Mutating a minibinder against a DUF483 domain-containing protein

The target was a DUF483 domain-containing protein: MLAEEIVLDGYEGLKSIVDVVKHVKRLVESLPLSDAMAKACSLYRGFPKVVRAIAEAYASGRLLDLEYRLDVELSLTESYRPPVRPALDPEFALTLRLYSLDHQEVGLFLGYPSCCMESFIGEGRMFFDREHERELEEVRRRGLKVVLTAGFIPCSLNCPNAVRAGLLAHLGDLSTIRRLDDELKKRLPHSHPAYQSFYEVLS

The starting binder was: SREELIERVALYARSFERHLYSYPELFPEFIEKFKEIEAIANQDGLSEAELEAIIEQLLDLQEETREKFKEYMKSR

Predicted structure:
Amino acid sequence: MLAEEIVLDGYEGLKSIVDVVKHVKRLVESLPLSDAMAKACSLYRGFPKVVRAIAEAYASGRLLDLEYRLDVELSLTESYRPPVRPALDPEFALTLRLYSLDHQEVGLFLGYPSCCMESFIGEGRMFFDREHERELEEVRRRGLKVVLTAGFIPCSLNCPNAVRAGLLAHLGDLSTIRRLDDELKKRLPHSHPAYQSFYEVLS
Amino acid sequence: SREELIERVALYARSFERHLYSYPELFPEFIEKFKEIEAIANQDGLSEAELEAIIEQLLDLQEETREKFKEYMKSR
Repeated sequence: MLAEEIVLDGYEGLKSIVDVVKHVKRLVESLPLSDAMAKACSLYRGFPKVVRAIAEAYASGRLLDLEYRLDVELSLTESYRPPVRPALDPEFALTLRLYSLDHQEVGLFLGYPSCCMESFIGEGRMFFDREHERELEEVRRRGLKVVLTAGFIPCSLNCPNAVRAGLLAHLGDLSTIRRLDDELKKRLPHSHPAYQSFYEVLS
Repeated sequence: SREELIERVALYARSFERHLYSYPELFPEFIEKFKEIEAIANQDGLSEAELEAIIEQLLDLQEETREKFKEYMKSR
């Protein structure tokens, strides 16, 4: 009877990503750009292309307004303490062209589990597919809905690693998720063509 | 319910569209197929059976693109 022993709230998952962004910003502010990038790549060896893109965007001034947006996103997420983290600010992702970078690095940067990364990259499961549909039907029979961080495609709608990472939950009451999503969309308008919400709800 | 099917159609369409925009060189012939499905999905008054058929078309389209994407990812 240990099904609920580890539940990562969505704030902690989002905060860990934002902390990387802010660390790279501090390096850019304190070092010449080439040195800041070299140091960031050394510190974050799993996703050097991602941290280089962040450093270049800060050096060019393109991310200065985005730090305020990440602070708002973190603050709202902390106050709601959702069981699933919202997507990293779509405007941040758009400005960096994040999802056009190396998929392995982006997945590591966003904290996606290795099983989900193998499913997406290795097996080409980059969309919701018939296996997900079957899993959804079973969740629906229990009277529940699946909630995911927007943009995340899990290896399974039952993936325990995705649950522990705050990327996936089965919920009966969506009020916290919907209220947070509404506030995020209101406070953080964006122009990303592929995102309308910070969450995906499968019902 | 019909409302749940409408939401699911929108989800699957967004999921597929997101990747077509990310990899337009890989999927040019599928963009036209997707636009045809999207045009049907945007009609008012679709029945549950029609919504289920649209979901099946989106899932079929996803399956058609999967092998091409797998080969692309292996070559990167």

All structures and effects on binding were computed predictions, not measurements.

The first trial was R66F. On binder helix 3, Arg66 hydrogen-bonded to the target's Glu123 backbone and lay against Gly124 and the like-charged Arg125. According to the prediction, the mutant held the target less well. Phenylalanine touched the same residues but gave up the hydrogen bond, suggesting that an aromatic ring suited this polar stretch poorly.

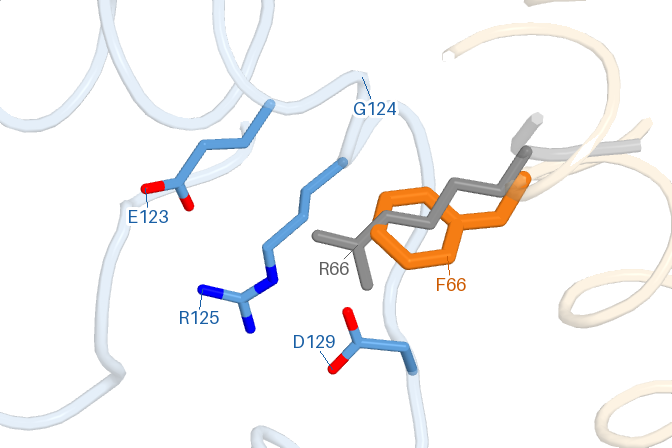
R66F near target Glu123, Gly124 and Arg125, with the old side chain gray, the new one orange and target residues blue. Dashes in these pictures mark polar contacts in a single prediction; the text follows the consensus of the predictions, so the two can differ.

Next came S15L+L59F+R66Q. Besides Arg66, this replaced Ser15 on helix 1, which touched target Phe128, and Leu59 on helix 3, against target Asp129 and Arg130. The combination was predicted to make a tighter binder and became the running best. Leu15 additionally reached target Glu200 and Leu202, Phe59 added target Phe128 and Glu133, and Gln66 removed a positive charge beside target Arg125. Better nonpolar packing and less repulsion were plausible reasons, though their shares could not be separated.

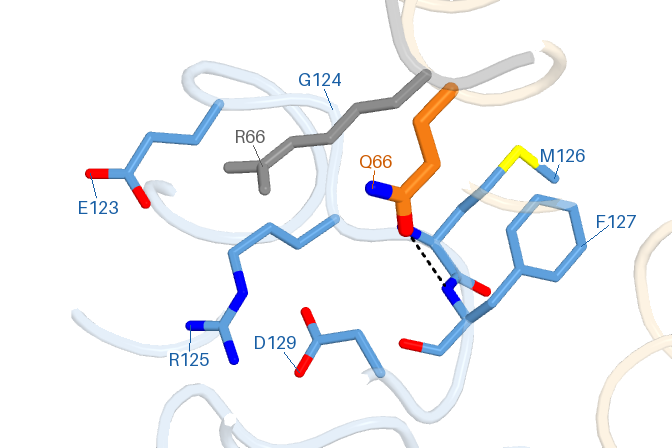
R66Q beside target Glu123 through Phe127.

In Q66K+Y72D, Gln66 had rested on target Gly124 and Arg125, while Tyr72, further along helix 3, had no consistent partner. The predicted binding verdict was unfavorable. Lys66 kept only target Gly124, and binder Glu63 lost its salt bridge to target Arg130. Restoring the positive charge may have hurt, but so might Asp72.

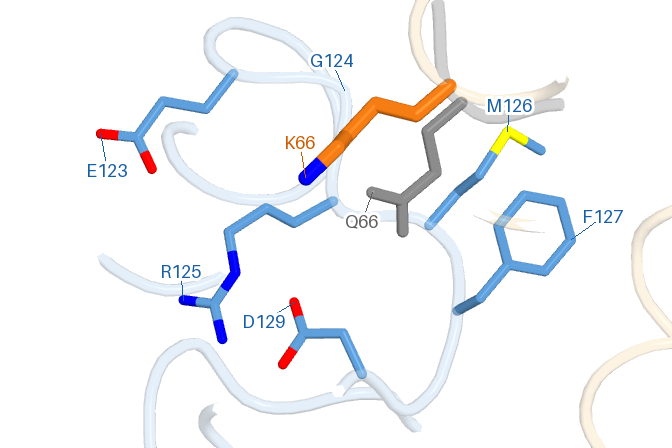
Q66K with target Gly124, Arg125 and their neighbors.

F16L+Q66R changed the same glutamine along with Phe16, which leaned from helix 1 onto target Phe127. The pair hurt modelled binding. Leu16 still touched that ring, and Arg66 recovered its bond to the target's Glu123 backbone. Repulsion from target Arg125, or the smaller side chain at 16, perhaps outweighed that bond.

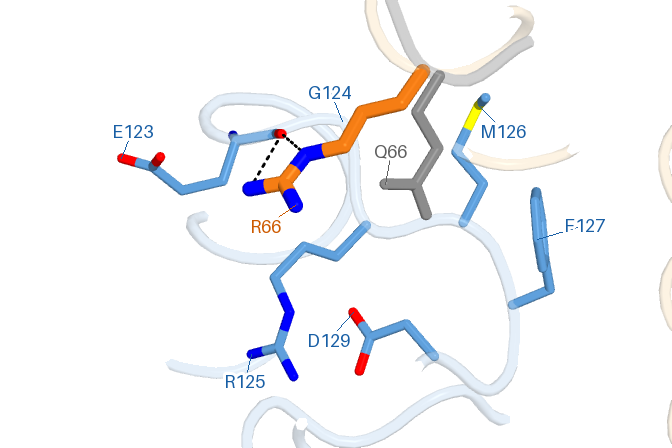
Q66R with target Glu123, Gly124 and Arg125.

L15F+F16Y+E56D altered Leu15, against target Phe128, Glu200 and Leu202; Phe16, against target Phe127; and Glu56 on helix 3, salt-bridged to target Arg130. The binder was predicted to hold the target far less well. The new rings kept the old partners, with Phe15 adding target Ile153, but Asp56 scarcely reached the arginine, and binder Arg8 lost its bridge to target Glu137. The shortened acid or crowding by larger rings could have been responsible.

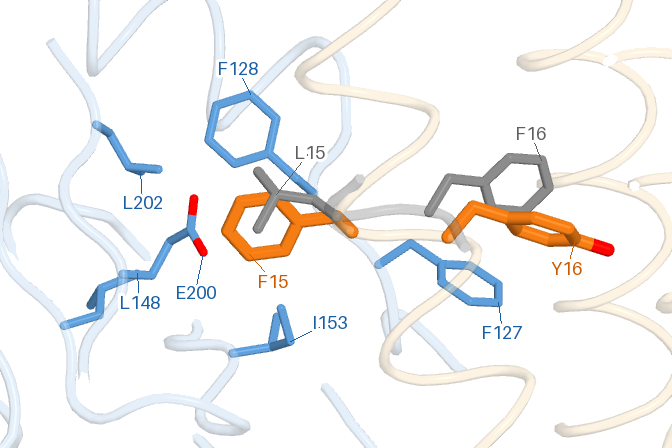
L15F and F16Y among target Phe127, Phe128, Ile153, Glu200 and Leu202.

R8Y+R18P+F59L followed. On helix 1, Arg8 paired with target Glu137, and Arg18 with target Glu200 and the Ala194 backbone; Phe59 covered target Phe128 through Arg130 and Glu133. The expected result was a far looser binder than the running best. It could not be placed reliably on the target, so there were no contacts to interpret, although a mid-helix proline and the removal of salt-bridging side chains were natural suspects.

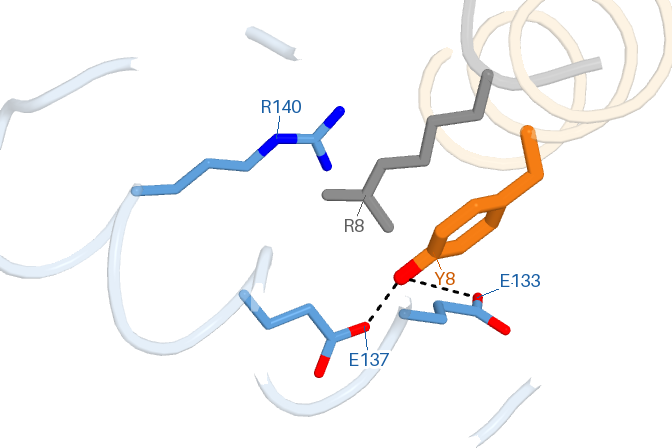
R8Y with target Glu133, Glu137 and Arg140.

H19Q replaced a helix 1 histidine that touched target Phe127, Gly151 and Ile153. The computed verdict was favorable, and the mutation was carried forward. Gln19 hydrogen-bonded to the target's Met126 backbone while staying against Phe127 and Ile153, and binder Leu20 also met target Phe127. The flexible amide probably suited the loop's exposed backbone better than the ring had.

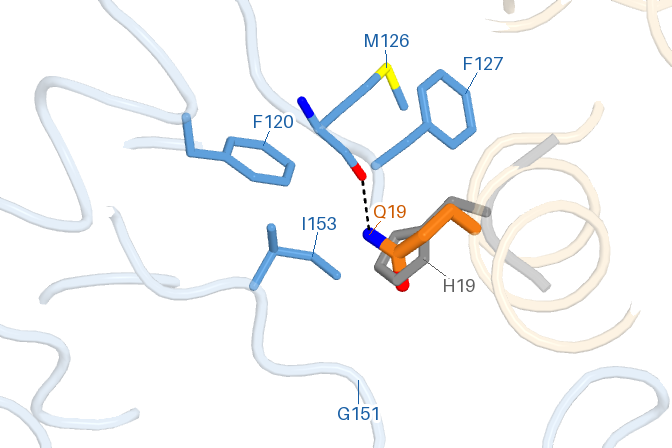
H19Q among target Met126, Phe127, Gly151 and Ile153.

Before F59R+Q62K, Phe59 lay on target Asp129, Arg130 and Glu133, and Gln62, a turn along, touched target Phe127 and Asp129 and bonded to the Phe128 backbone. The mutations hurt predicted binding. Lys62 kept the backbone bond and Arg59 paired with target Glu133, but binder Asp60 lost its bridge to target Arg130. Putting a positive charge beside that arginine may have disrupted the pairing.

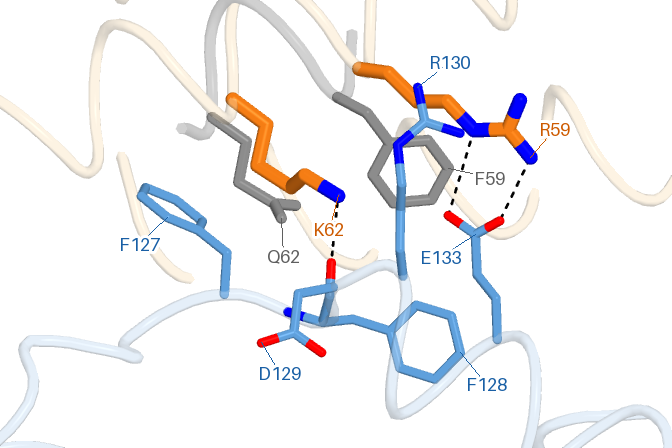
F59R and Q62K facing target Phe127 through Arg130 and Glu133.

R8E+E56K reversed the charges of Arg8, paired with target Glu137 near Arg140, and Glu56, paired with target Arg130. According to the prediction, the binder's hold became much worse. Glu8 bridged to target Arg140 but now faced the like-charged Glu137, while Lys56 only grazed target Arg130. Position 8 seemed to trade one repulsion for another, and position 56 to surrender an attraction.

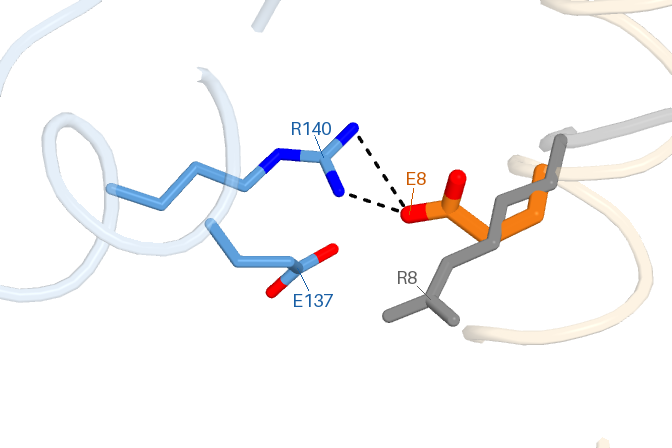
R8E with target Glu137 and Arg140.

Q62N shortened the glutamine that reached target Phe127, Asp129 and the Phe128 backbone. The prediction was a looser binder than the running best. Asn62 retained only target Phe127, suggesting that the amide needed its extra methylene to make the backbone hydrogen bond.

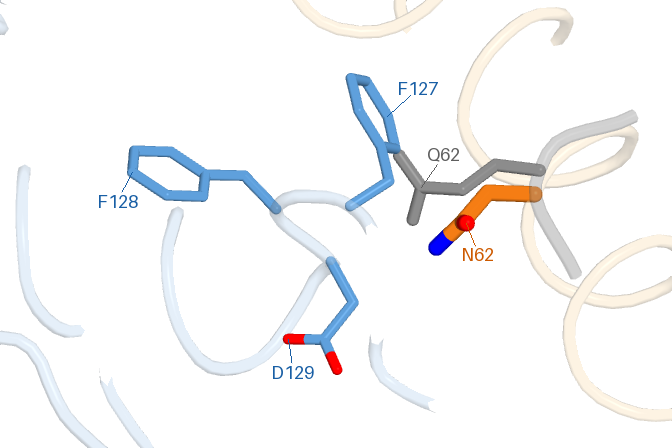
Q62N beside target Phe127, Phe128 and Asp129.

R18K replaced an arginine that now touched target Tyr195 and paired with Glu200. The predicted verdict was favorable, making this the running best. Lys18 preserved the salt bridge without the tyrosine contact. Binder Met73 gained target Gly124, while binder Phe16, Gln19 and Leu20 came away from target Phe127. These contacts did not explain the gain.

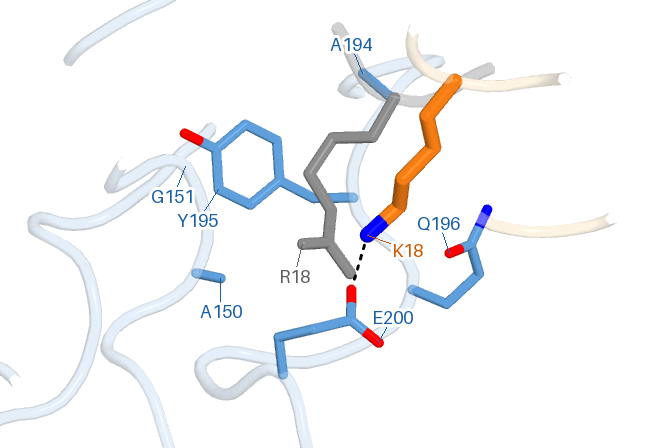
R18K near target Ala194, Tyr195 and Glu200.

T65A trimmed a helix 3 threonine that only brushed target Met126. It left modelled binding about the same and was not kept. Ala65 touched target Phe127, and the hydrogen bond to the target's Met126 backbone passed from binder Gln66 to Gln19, so gains and losses may have balanced.

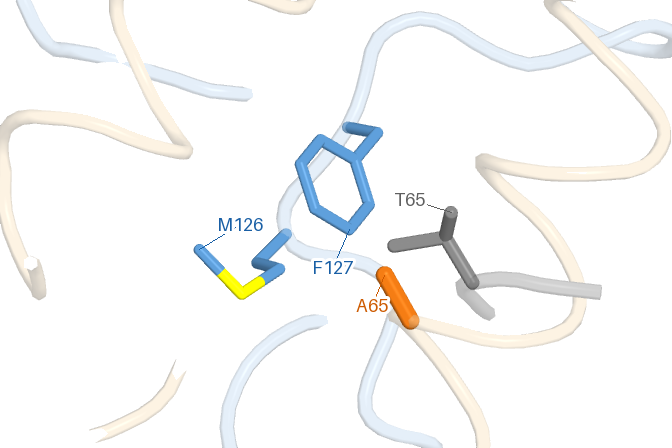
T65A beside target Met126 and Phe127.

Q19A+Q66K replaced glutamines that both touched target Met126, with Gln66 also bonding to its backbone and contacting target Arg125. The predicted hold on the target was far worse. Ala19 touched target Phe127, Lys66 paired with target Asp129 but sat near Arg125, and binder Glu63 lost its bridge to target Arg130. Removing both amides probably left the target's Met126 backbone without a good partner.

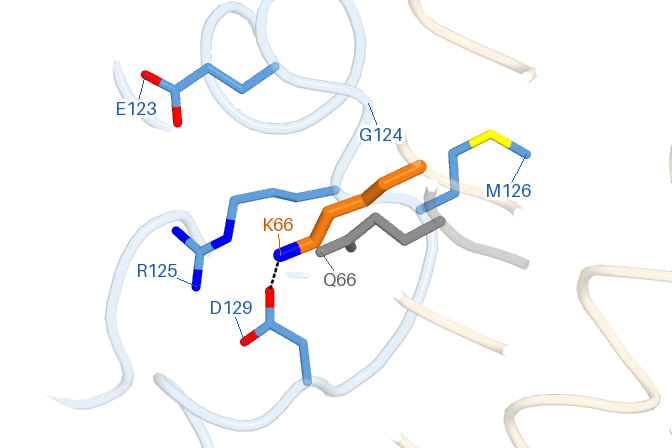
Q66K among target Arg125, Met126 and Asp129.

F69I changed a helix 3 ring lying across target Phe120, Gly124 and Met126. It was predicted to loosen binding relative to the running best. Ile69 touched target Met126 and Phe127 instead, and binder Gln66 lost its backbone hydrogen bond. A short, branched side chain apparently could not cover the same surface.

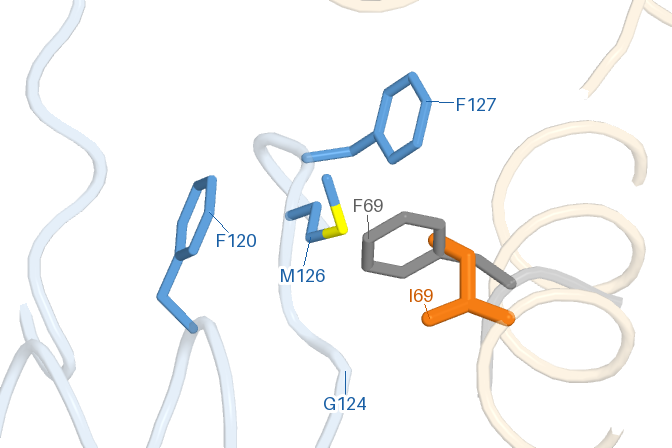
F69I with target Phe120, Gly124, Met126 and Phe127.

R14F replaced a helix 1 arginine salt-bridged to target Glu200. The computed binding verdict was unfavorable. Phe14 rested on target Gln196, presumably a poor exchange for the charge pair, even with binder Lys18 still present.

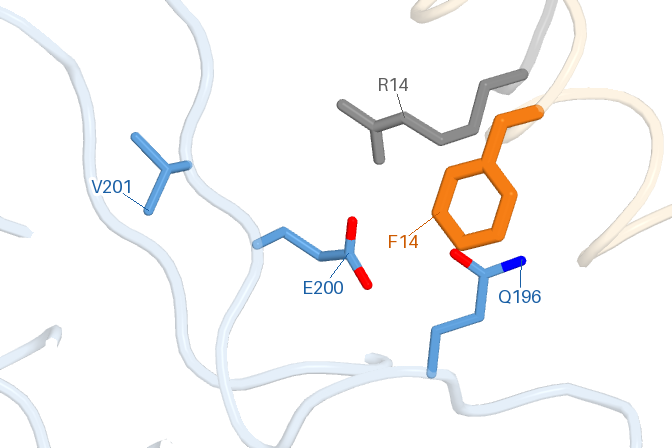
R14F near target Gln196, Glu200 and Val201.

F59Y+T65W+Q66Y altered Phe59, over target Phe128 through Arg130 and Glu133; Thr65, at the edge of target Met126; and Gln66, bonded to that methionine's backbone. It hurt predicted binding badly, and no dependable arrangement of the complex emerged. So much aromatic bulk may not have fitted against the loop, though there were no contacts to confirm this.

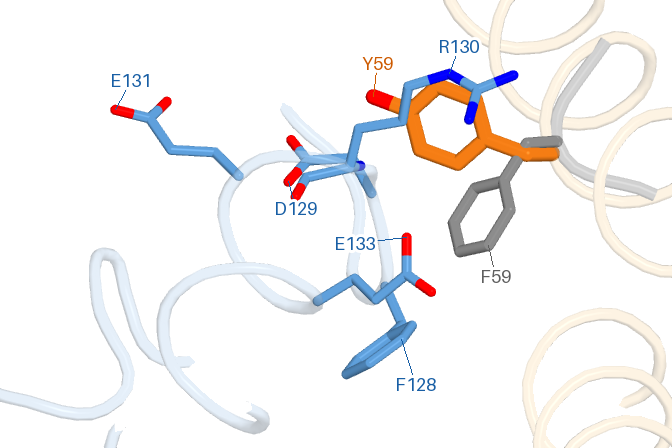
F59Y laid onto the earlier design's pose, near target Phe128, Asp129, Arg130 and Glu133.

Before F16M+E63D, Phe16 lay against target Phe128 and Glu63 on helix 3 paired with target Arg130. According to the prediction, the pair improved the binder's hold, and both mutations were kept. Met16 settled on target Phe127, Asp63 maintained the salt bridge, and binder Gln19 regained target Phe127, Ile153 and the Met126 backbone bond. A flexible methionine may have eased the fit, but neither mutation was tested alone.

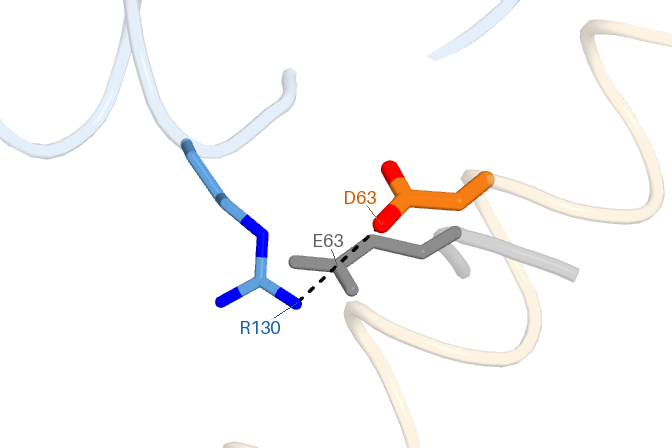
E63D with target Arg130.

D44P changed a binder loop residue with no lasting target contact. The mutant was predicted to be neither tighter nor looser than the running best and was not retained. Pro44 found no steady partner either, consistent with a position outside the interface.

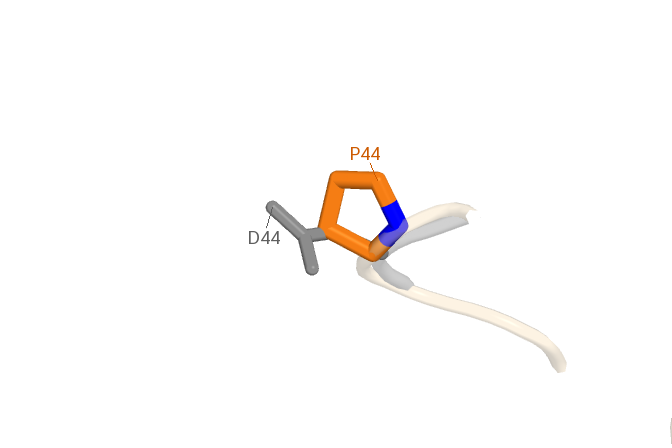
D44P, with no target residue near enough to draw.

The best design overall carried S15L+F16M+R18K+H19Q+L59F+E63D+R66Q. Its interface was confidently modelled, and it was predicted to bind far better than the start. Its sequence was: SREELIERVALYARLMEKQLYSYPELFPEFIEKFKEIEAIANQDGLSEAELEAIIEQLFDLQDETQEKFKEYMKSR

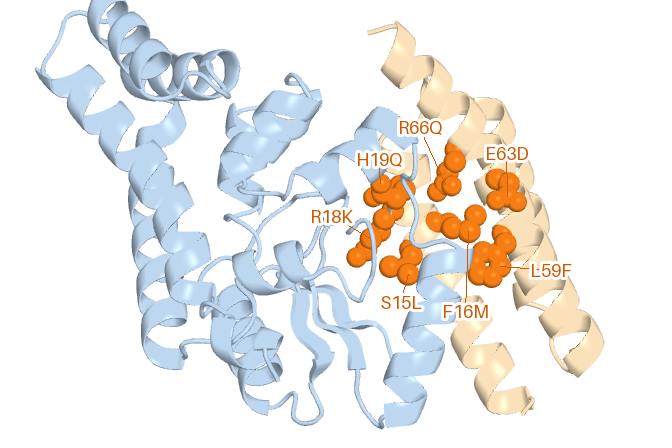
The final complex, with the target pale blue, the binder pale orange and side chains that differ from the start as orange spheres.

The predictions favored a binder that gripped the target's Gly124 to Asp129 loop with both nonpolar packing and backbone hydrogen bonds. On the binder, that meant leucine at 15, methionine at 16 and phenylalanine at 59 and 69, with glutamines at 19, 62 and 66, neutral and long enough to reach the backbone. Around this core, they favored acids at binder 56, 60 and 63 facing target Arg130, binder Arg14 and Lys18 facing target Glu200, and binder Arg8 near target Glu133. Several of these preferences rested on combined mutations; those at 14, 18, 19, 62 and 69 had support from single ones.

The predictions argued against shortening binder Gln62, replacing the ring at 69 with isoleucine, or putting an aromatic at 14 or 66. With less certainty, they also disfavored positive charges at 56, 59 or 66 near the target's arginines, a shorter acid at 56, larger rings at 15 and 16, and proline within helix 1.